Engineer: The target is a partial tRNA sulfurtransferase from Candidatus Erwinia haradaeae.

Target sequence: MPYIHQTVLYNDKKIKEIKNITNVKAYGPQYVVLDIRAPDEQKQHPLSLDNMLVKSLPFYKLSSQFSTLDQKKYYLLYCEHGIMSRLQTILLNEKGFKNVQAYRSTKK

Starting binder: GVSEKEAEKMLREIGEIEPEAVEELRRMLSRASPKERELLKMFIKDLMDLLREMARKMPGPKGRREAARVIRLFMPIMRKLLREMGYGHLVANN

The predicted pose of the binder on its target:
């Protein structure tokens, strides 16, 4: 059912990213955007989305703190360029978390 | 942004863990325009911040092996992103 399911491997051809916010609305409040950028970057360029809960969890804290998040929700990892979100998705998948994927809303 | 002095320190730290990755990063930097250099330094800083946090939580040989593995995952992701952004000229010949 999750249309935002992705395969995260060294071969990036299979990585899918959500680019249409309207599609995420169809899944209701169970989707959360995690802003994983460094705190300074978040302050300089605040992320705000009209229809999505945005929480802050910097990338260097994900491995230790992702398990403390509500595991009934699906987490969309946001960073500006997509490197850290893709890397962290790989690392979290290796730990058995499947409720997570990389997200790029505005980059071409 | 990241000063040249900060970037050089981070490259030396990464190179102590994974020297082949630093050789590649230095080649990219040598080809980079000033704007591209600033972008690469931001990517390097993000990697270094992650590695420093990992070292705090997992010191010793196991942590070092994990750090090396993370660097090796980071490099192909960065190469793919650079190509997608139109900076393929920075990526070493396959």
């Amino acid at each position: 059912m999750p249309y935002i399911h992705q395969t995260v491997l060294y071969n990036d051809k299979k990585i899918k990213e959500i680019k249409n916010i309207t599609n995420v609305k169809a899944y209701g409040p169970q989707y959360v955007v995690l802003d994983i950028r460094a705190p300074d970057e978040q302050k300089q360029h605040p992320l705000s989305l009209d229809n999505m809960l945005v929480k802050s969890l910097p990338f260097y804290k994900l491995s230790s703190q992702f398990s403390t998040l509500d595991q009934k929700k699906y987490y969309l990892l946001y960073c500006e360029h997509g490197i850290m979100s893709r890397l962290q998705t790989i690392l979290l998948n290796e730990k058995g978390f499947k409720n997570v994927q990389a997200y790029r809303s505005t980059k071409k | 942004g990241v000063s040249e002095k900060e970037a050089e320190k981070m490259l030396r730290e990464i190179g102590e863990i994974e020297p082949e990755a630093v050789e590649e990063l230095r080649r990219m930097l040598s080809r980079a325009s000033p704007k591209e250099r600033e972008l690469l330094k931001m990517f390097i800083k993000d990697l270094m911040d992650l590695l420093r946090e990992m070292a705090r939580k997992m010191p010793g040989p196991k942590g070092r092996r994990e750090a090396a593995r993370v660097i090796r995952l980071f490099m192909p992701i960065m190469r793919k992103l650079l190509r997608e952004m139109g900076y393929g000229h920075l990526v070493a010949n396959n």

All structures and binding effects discussed here are predicted rather than measured.

The first candidate puts phenylalanine in place of the binder's Leu47, which grazes target Met84, and tryptophan in place of Ile77, which rests on target Ile83, Arg86 and Leu87. What happens?

Analyst: The predicted effect is strongly negative, and no reliable pose emerges. The larger rings may crowd the interface, but neither can be blamed individually.

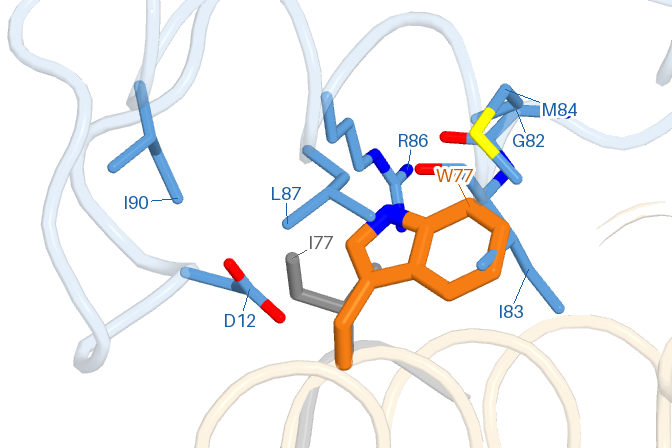
Tryptophan (orange) in place of Ile77 (gray), overlaid on the earlier pose near target Ile83, Arg86 and Leu87 (blue). In every panel, a dashed line is a polar contact in that particular model; the discussion ignores those that don't recur across predictions.

Engineer: What about threonine in place of Leu50 on helix 3 and methionine in place of Leu73 on helix 4? Leu50 contacts target Phe59, Tyr60 and Met84; Leu73 meets target Tyr10 and Leu87.

Analyst: That pair is predicted to be very harmful. Methionine keeps its partners and adds target Leu91, while threonine only brushes target Phe59, Met84 and Gln88. Lost hydrophobic packing at position 50 is a plausible cause.

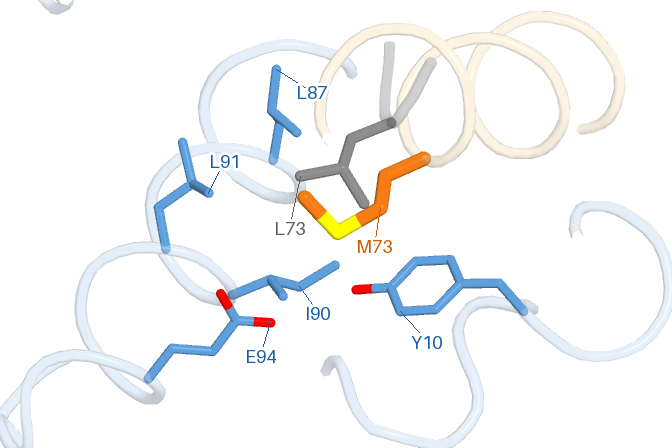
Methionine in place of Leu73, near target Tyr10, Leu87 and Leu91.

Engineer: At the same sites, how about tryptophan in place of Leu50 and phenylalanine in place of Leu73?

Analyst: The predicted effect is again strongly negative, so the start remains the best design so far. Without a dependable pose, excess bulk is only a guess.

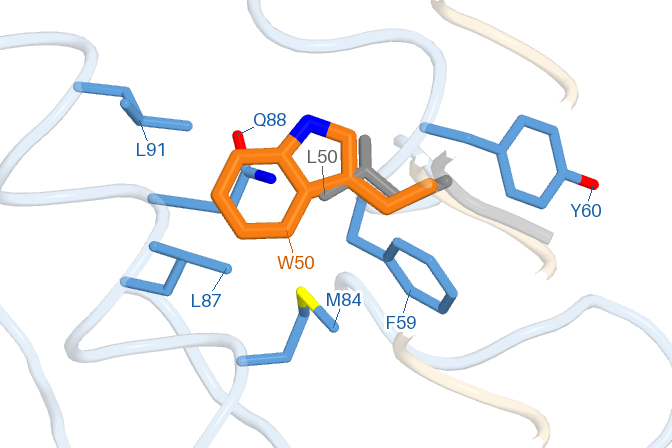
Tryptophan in place of Leu50, overlaid on the earlier pose near target Phe59, Tyr60 and Met84.

Engineer: Next is isoleucine in place of Lys57, which hydrogen-bonds to target Ser64, with glutamate in place of Lys80, which touches target Asp12.

Analyst: This is predicted to be helpful, and both mutations carry forward. The pose shifts: Ile57 grazes target Tyr60, and Glu80 forms a salt bridge with target Lys19. The binder gains contacts with target His81 and loses some with target Phe59 and Leu91. Either mutation could drive the gain.

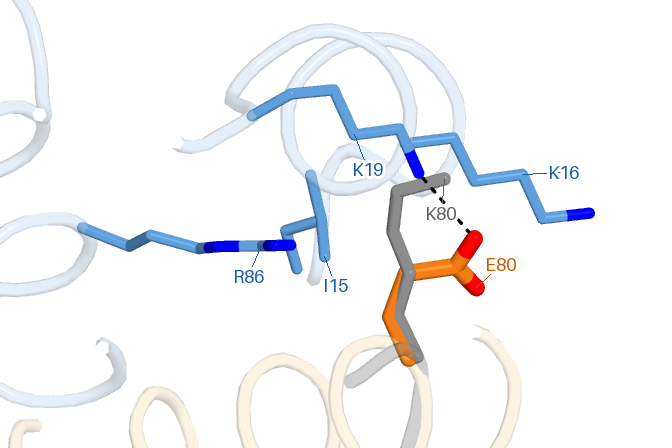
Glutamate in place of Lys80, near target Lys16 and Lys19, with the old binder overlaid on the new pose.

Engineer: From there, what of tyrosine in place of Leu50, now against target Phe59 and Met84, and valine in place of Ile57, beside target Tyr60?

Analyst: They are predicted to be harmless but bring no gain, so neither stays. Tyrosine keeps leucine's partners, suggesting a ring can fit, and valine makes no lasting contact.

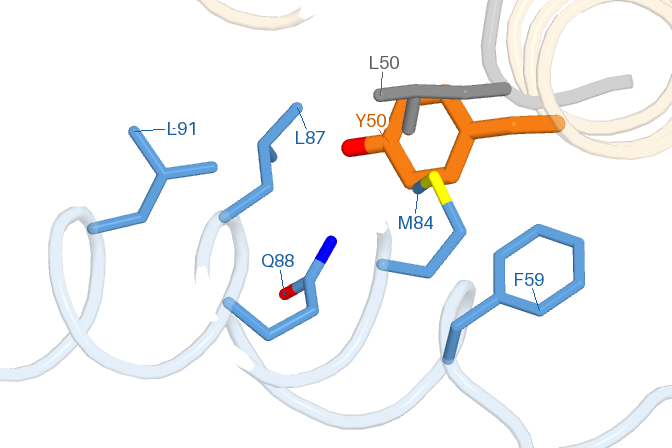
Tyrosine in place of Leu50, near target Phe59 and Met84.

Engineer: Consider lysine in place of Pro76 and arginine in place of Ile77. Both old residues touch target Ile15, and Ile77 also meets target Ile83, Arg86, Leu87 and Ile90.

Analyst: The predicted effect is strongly negative, with no trustworthy pose. Added positive charge probably suits this largely hydrophobic patch poorly, especially beside target Arg86.

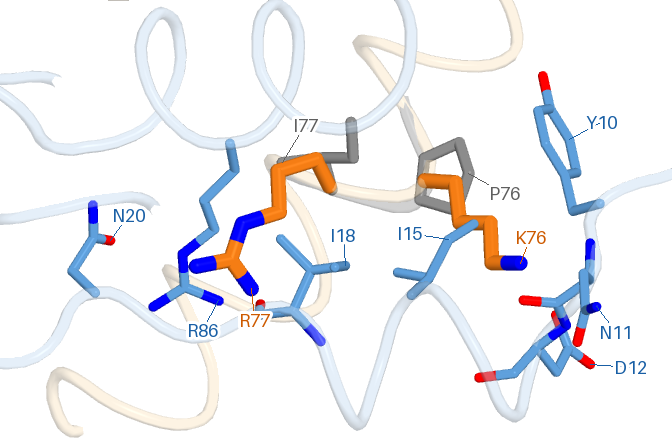
Arginine in place of Ile77 and lysine in place of Pro76, overlaid on the earlier pose near target Ile15 and Arg86.

Engineer: And glutamine in place of Phe43, which lies against target His81 and Ile83, with isoleucine in place of Glu53, against target Phe59 and Tyr60?

Analyst: This candidate is predicted to be harmful. Gln43 keeps the same partners, Ile53 retains only target Tyr60, and binder Met42 and Asp46 lose hold of target His81. Those losses may explain it, though neither mutation is isolated.

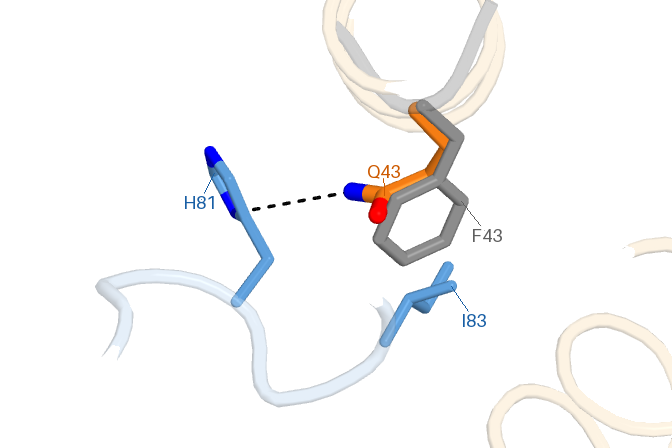
Glutamine in place of Phe43, near target His81 and Ile83.

Engineer: What does isoleucine in place of Asp49 do? That helix 3 aspartate hardly reaches target Phe59.

Analyst: Its predicted effect is positive, making this the best design so far. Ile49 settles against target Phe59 and Tyr60, while neighboring contacts rearrange. A nonpolar side chain probably covers those aromatic rings better than a carboxylate, which prefers water.

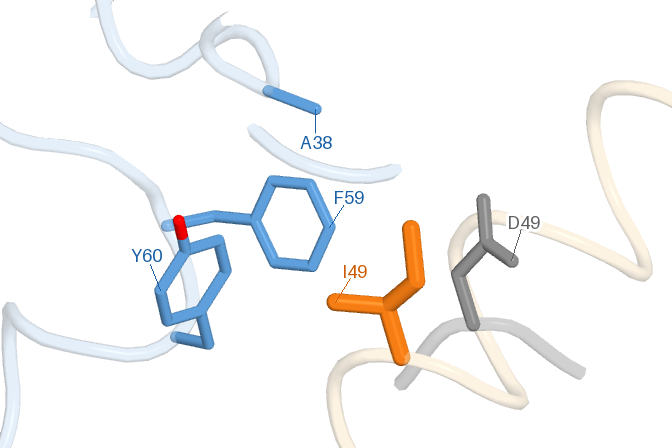
Isoleucine in place of Asp49, near target Phe59 and Tyr60.

Engineer: How about lysine in place of Arg69, which pairs with target Glu94, and lysine in place of Glu80, now touching target Lys16?

Analyst: The predicted effect is neutral, and neither is kept. Lys69 preserves the salt bridge, and Lys80 forms one with target Asp12. Position 80 seems able to accommodate either charge.

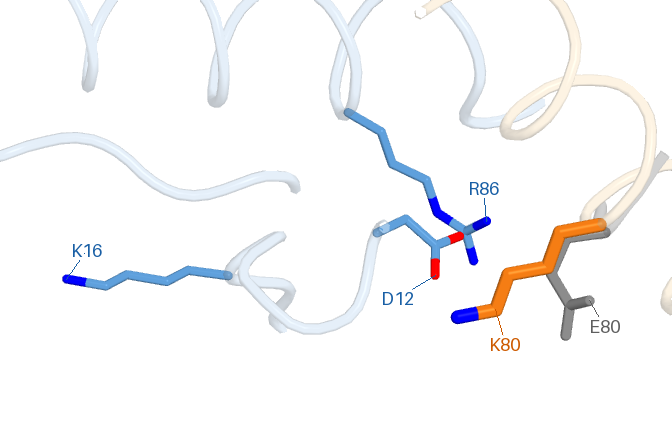
Lysine in place of Glu80, near target Asp12 and Lys16.

Engineer: Take proline in place of Phe43, on target His81 and Ile83, with tyrosine in place of Leu50, on target Phe59, Tyr60 and Met84.

Analyst: Together they are predicted to be harmless, leaving the best design so far unchanged. Pro43 touches only target Ile83, and Tyr50 trades target Met84 for Leu91. Proline usually strains a helix, and the contacts don't explain the tolerance.

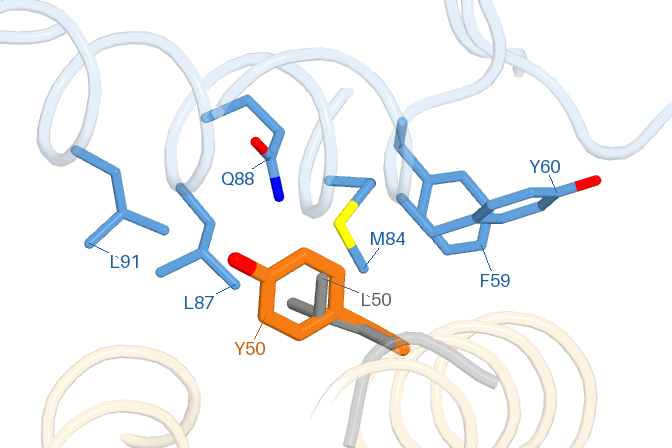
Tyrosine in place of Leu50, near target Phe59, Tyr60 and Leu91.

Engineer: What about lysine in place of Leu73, which sits against target Tyr10 and Leu87?

Analyst: It is predicted to be harmless, though it isn't adopted. Lys73 forms a salt bridge with target Glu94, and binder Phe74 picks up target Leu87, perhaps offsetting the lost packing.

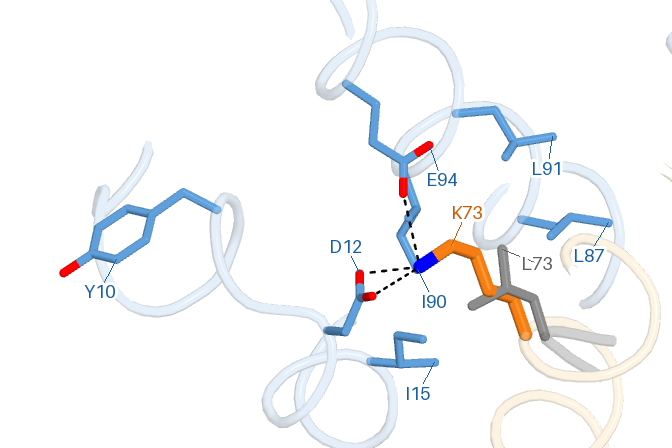
Lysine in place of Leu73, near target Tyr10, Leu87 and Glu94.

Engineer: And arginine in place of Ile77 by itself, where isoleucine meets target Ile15, Ile83, Arg86, Leu87 and Ile90?

Analyst: The predicted effect is negative. The binder shifts, and Arg77 keeps target Ile83, Arg86 and Ile90 but loses Ile15 and Leu87. With the mutation isolated, it is easier to infer that this site prefers a nonpolar side chain to a long, charged one.

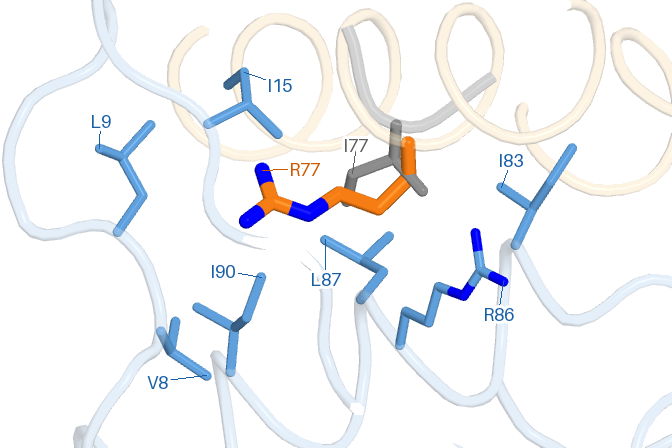
Arginine in place of Ile77, near target Ile83, Arg86 and Ile90.

Engineer: Another candidate has alanine in place of Met48, which has no stable target contact, and glutamate in place of Leu81, on helix 4 against target Gly82 and Ile83.

Analyst: It is predicted to be helpful and becomes the best design so far. Glu81 still touches target Ile83 and forms salt bridges with target Arg86 and Arg104, while binder Glu84 gives up its bridge to that Arg86. Ala48 stays off the target. Charge pairing is the likelier reason, but alanine, which favors helices, may contribute.

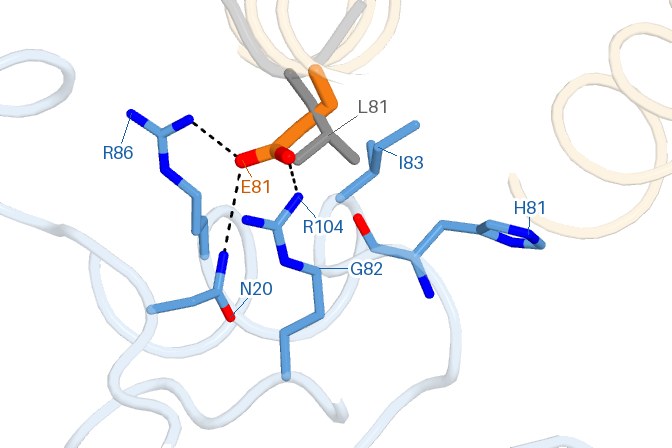
Glutamate in place of Leu81, near target Ile83, Arg86 and Arg104.

Engineer: What of methionine in place of Ile49, against target Phe59 and Tyr60?

Analyst: The predicted effect is neutral, so isoleucine stays. Methionine covers both rings and reaches target Ala38, suggesting that nonpolar coverage matters more than exact shape.

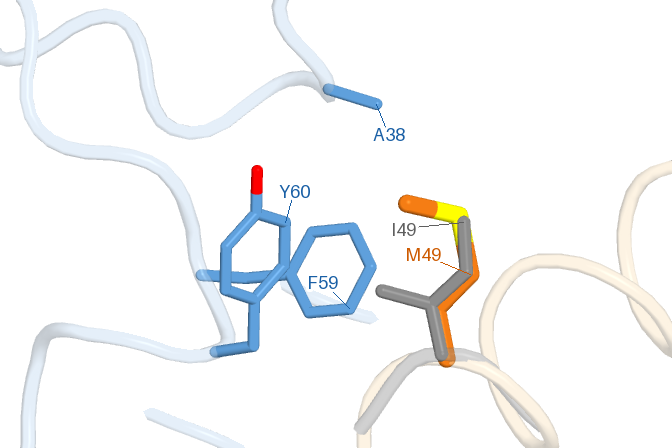
Methionine in place of Ile49, near target Ala38, Phe59 and Tyr60.

Engineer: And asparagine in place of Asp46, which touches target Phe59 and lies near the like-charged target Glu41?

Analyst: That is predicted to be harmless, with no gain to carry forward. Asn46 keeps the ring contact and hydrogen-bonds to target Glu41, so the repulsion it removes may be minor.

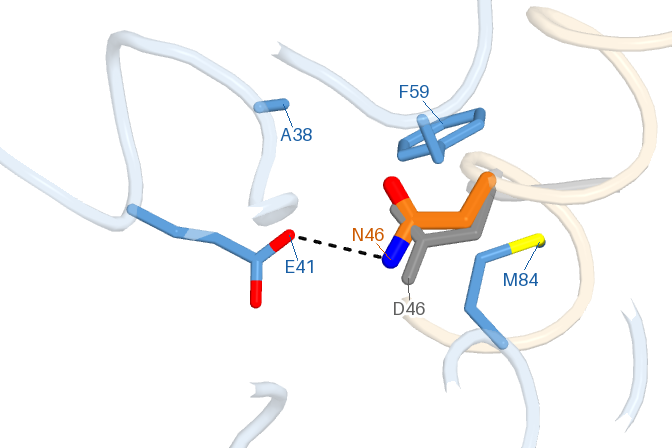
Asparagine in place of Asp46, near target Glu41 and Phe59.

Engineer: Suppose methionine in place of Ile49, on those same target rings, comes with methionine in place of Pro76, which now lacks a steady contact?

Analyst: The predicted effect is neutral, and neither is retained. Met49 again adds target Ala38, and Met76 reaches target Val8, Asn11, Asp12 and Ile15. This extra surface apparently offers little.

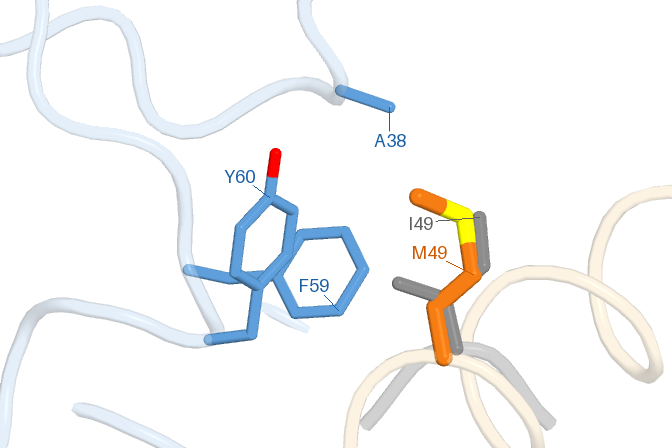
Methionine in place of Ile49, beside target Ala38, Phe59 and Tyr60.

Engineer: How about isoleucine in place of Leu73, on target Leu87, and leucine in place of Met78, on target Ile83?

Analyst: The pair is predicted to be harmless but no better. Ile73 adds target Asn11, Ile15 and Ile90, while Leu78 only skims target Ile83 and binder Leu50 loses target Met84. Gains and losses may cancel.

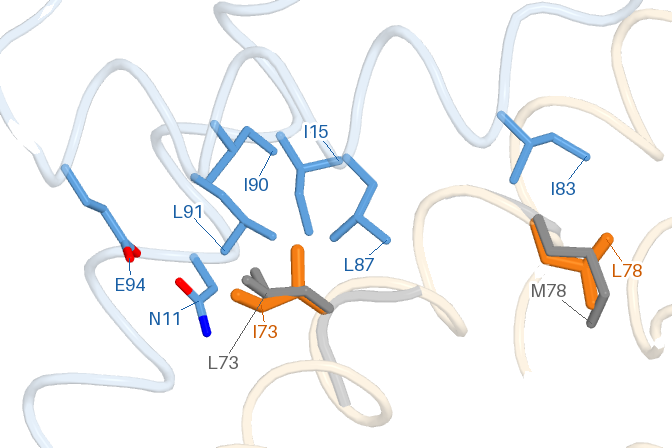
Isoleucine in place of Leu73 and leucine in place of Met78, near target Ile83, Leu87 and Ile90.

Engineer: Which design ranks highest overall?

Analyst: The one carrying Ala48, Ile49, Ile57, Glu80 and Glu81, whose combined predicted effect relative to the start is strongly positive. Its interface is modelled with confidence.

Its sequence: GVSEKEAEKMLREIGEIEPEAVEELRRMLSRASPKERELLKMFIKDLAILLREMARIMPGPKGRREAARVIRLFMPIMREELREMGYGHLVANN

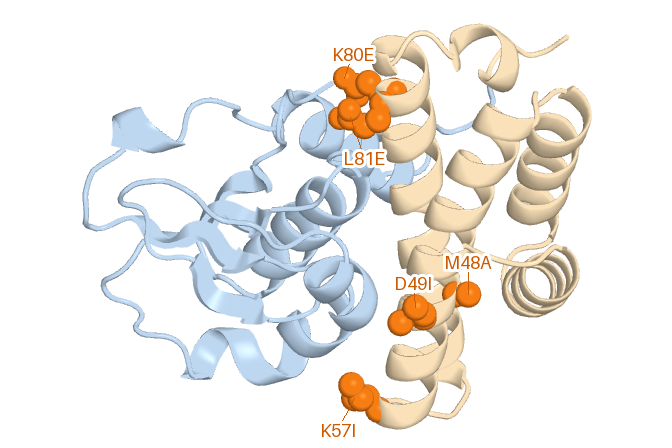
The whole complex, with the target pale blue, the binder pale orange and side chains that differ from the start as orange spheres.

Engineer: What does this target want from a binder?

Analyst: The predictions favor hydrophobic packing bordered by matching charges. On binder helix 3, position 49 suits isoleucine or methionine against target Phe59 and Tyr60, and position 50 suits leucine or tyrosine. On helix 4, Ile77 appears central, covering target Ile83 and Leu87 with help from binder Phe74. Glutamates at binder positions 80, 81 and 84 meet the target's Arg86 and Arg104 patch, though 80 also tolerates lysine, and a positive residue at 69 pairs with target Glu94.

The predictions disfavor aspartate at 49 and arginine at 77. Tryptophan at 50 or 77 and threonine at 50 also look risky, as does glutamine at 43 with isoleucine at 53, although that evidence comes only from paired mutations. Extra contacts at the margins bring no clear predicted benefit.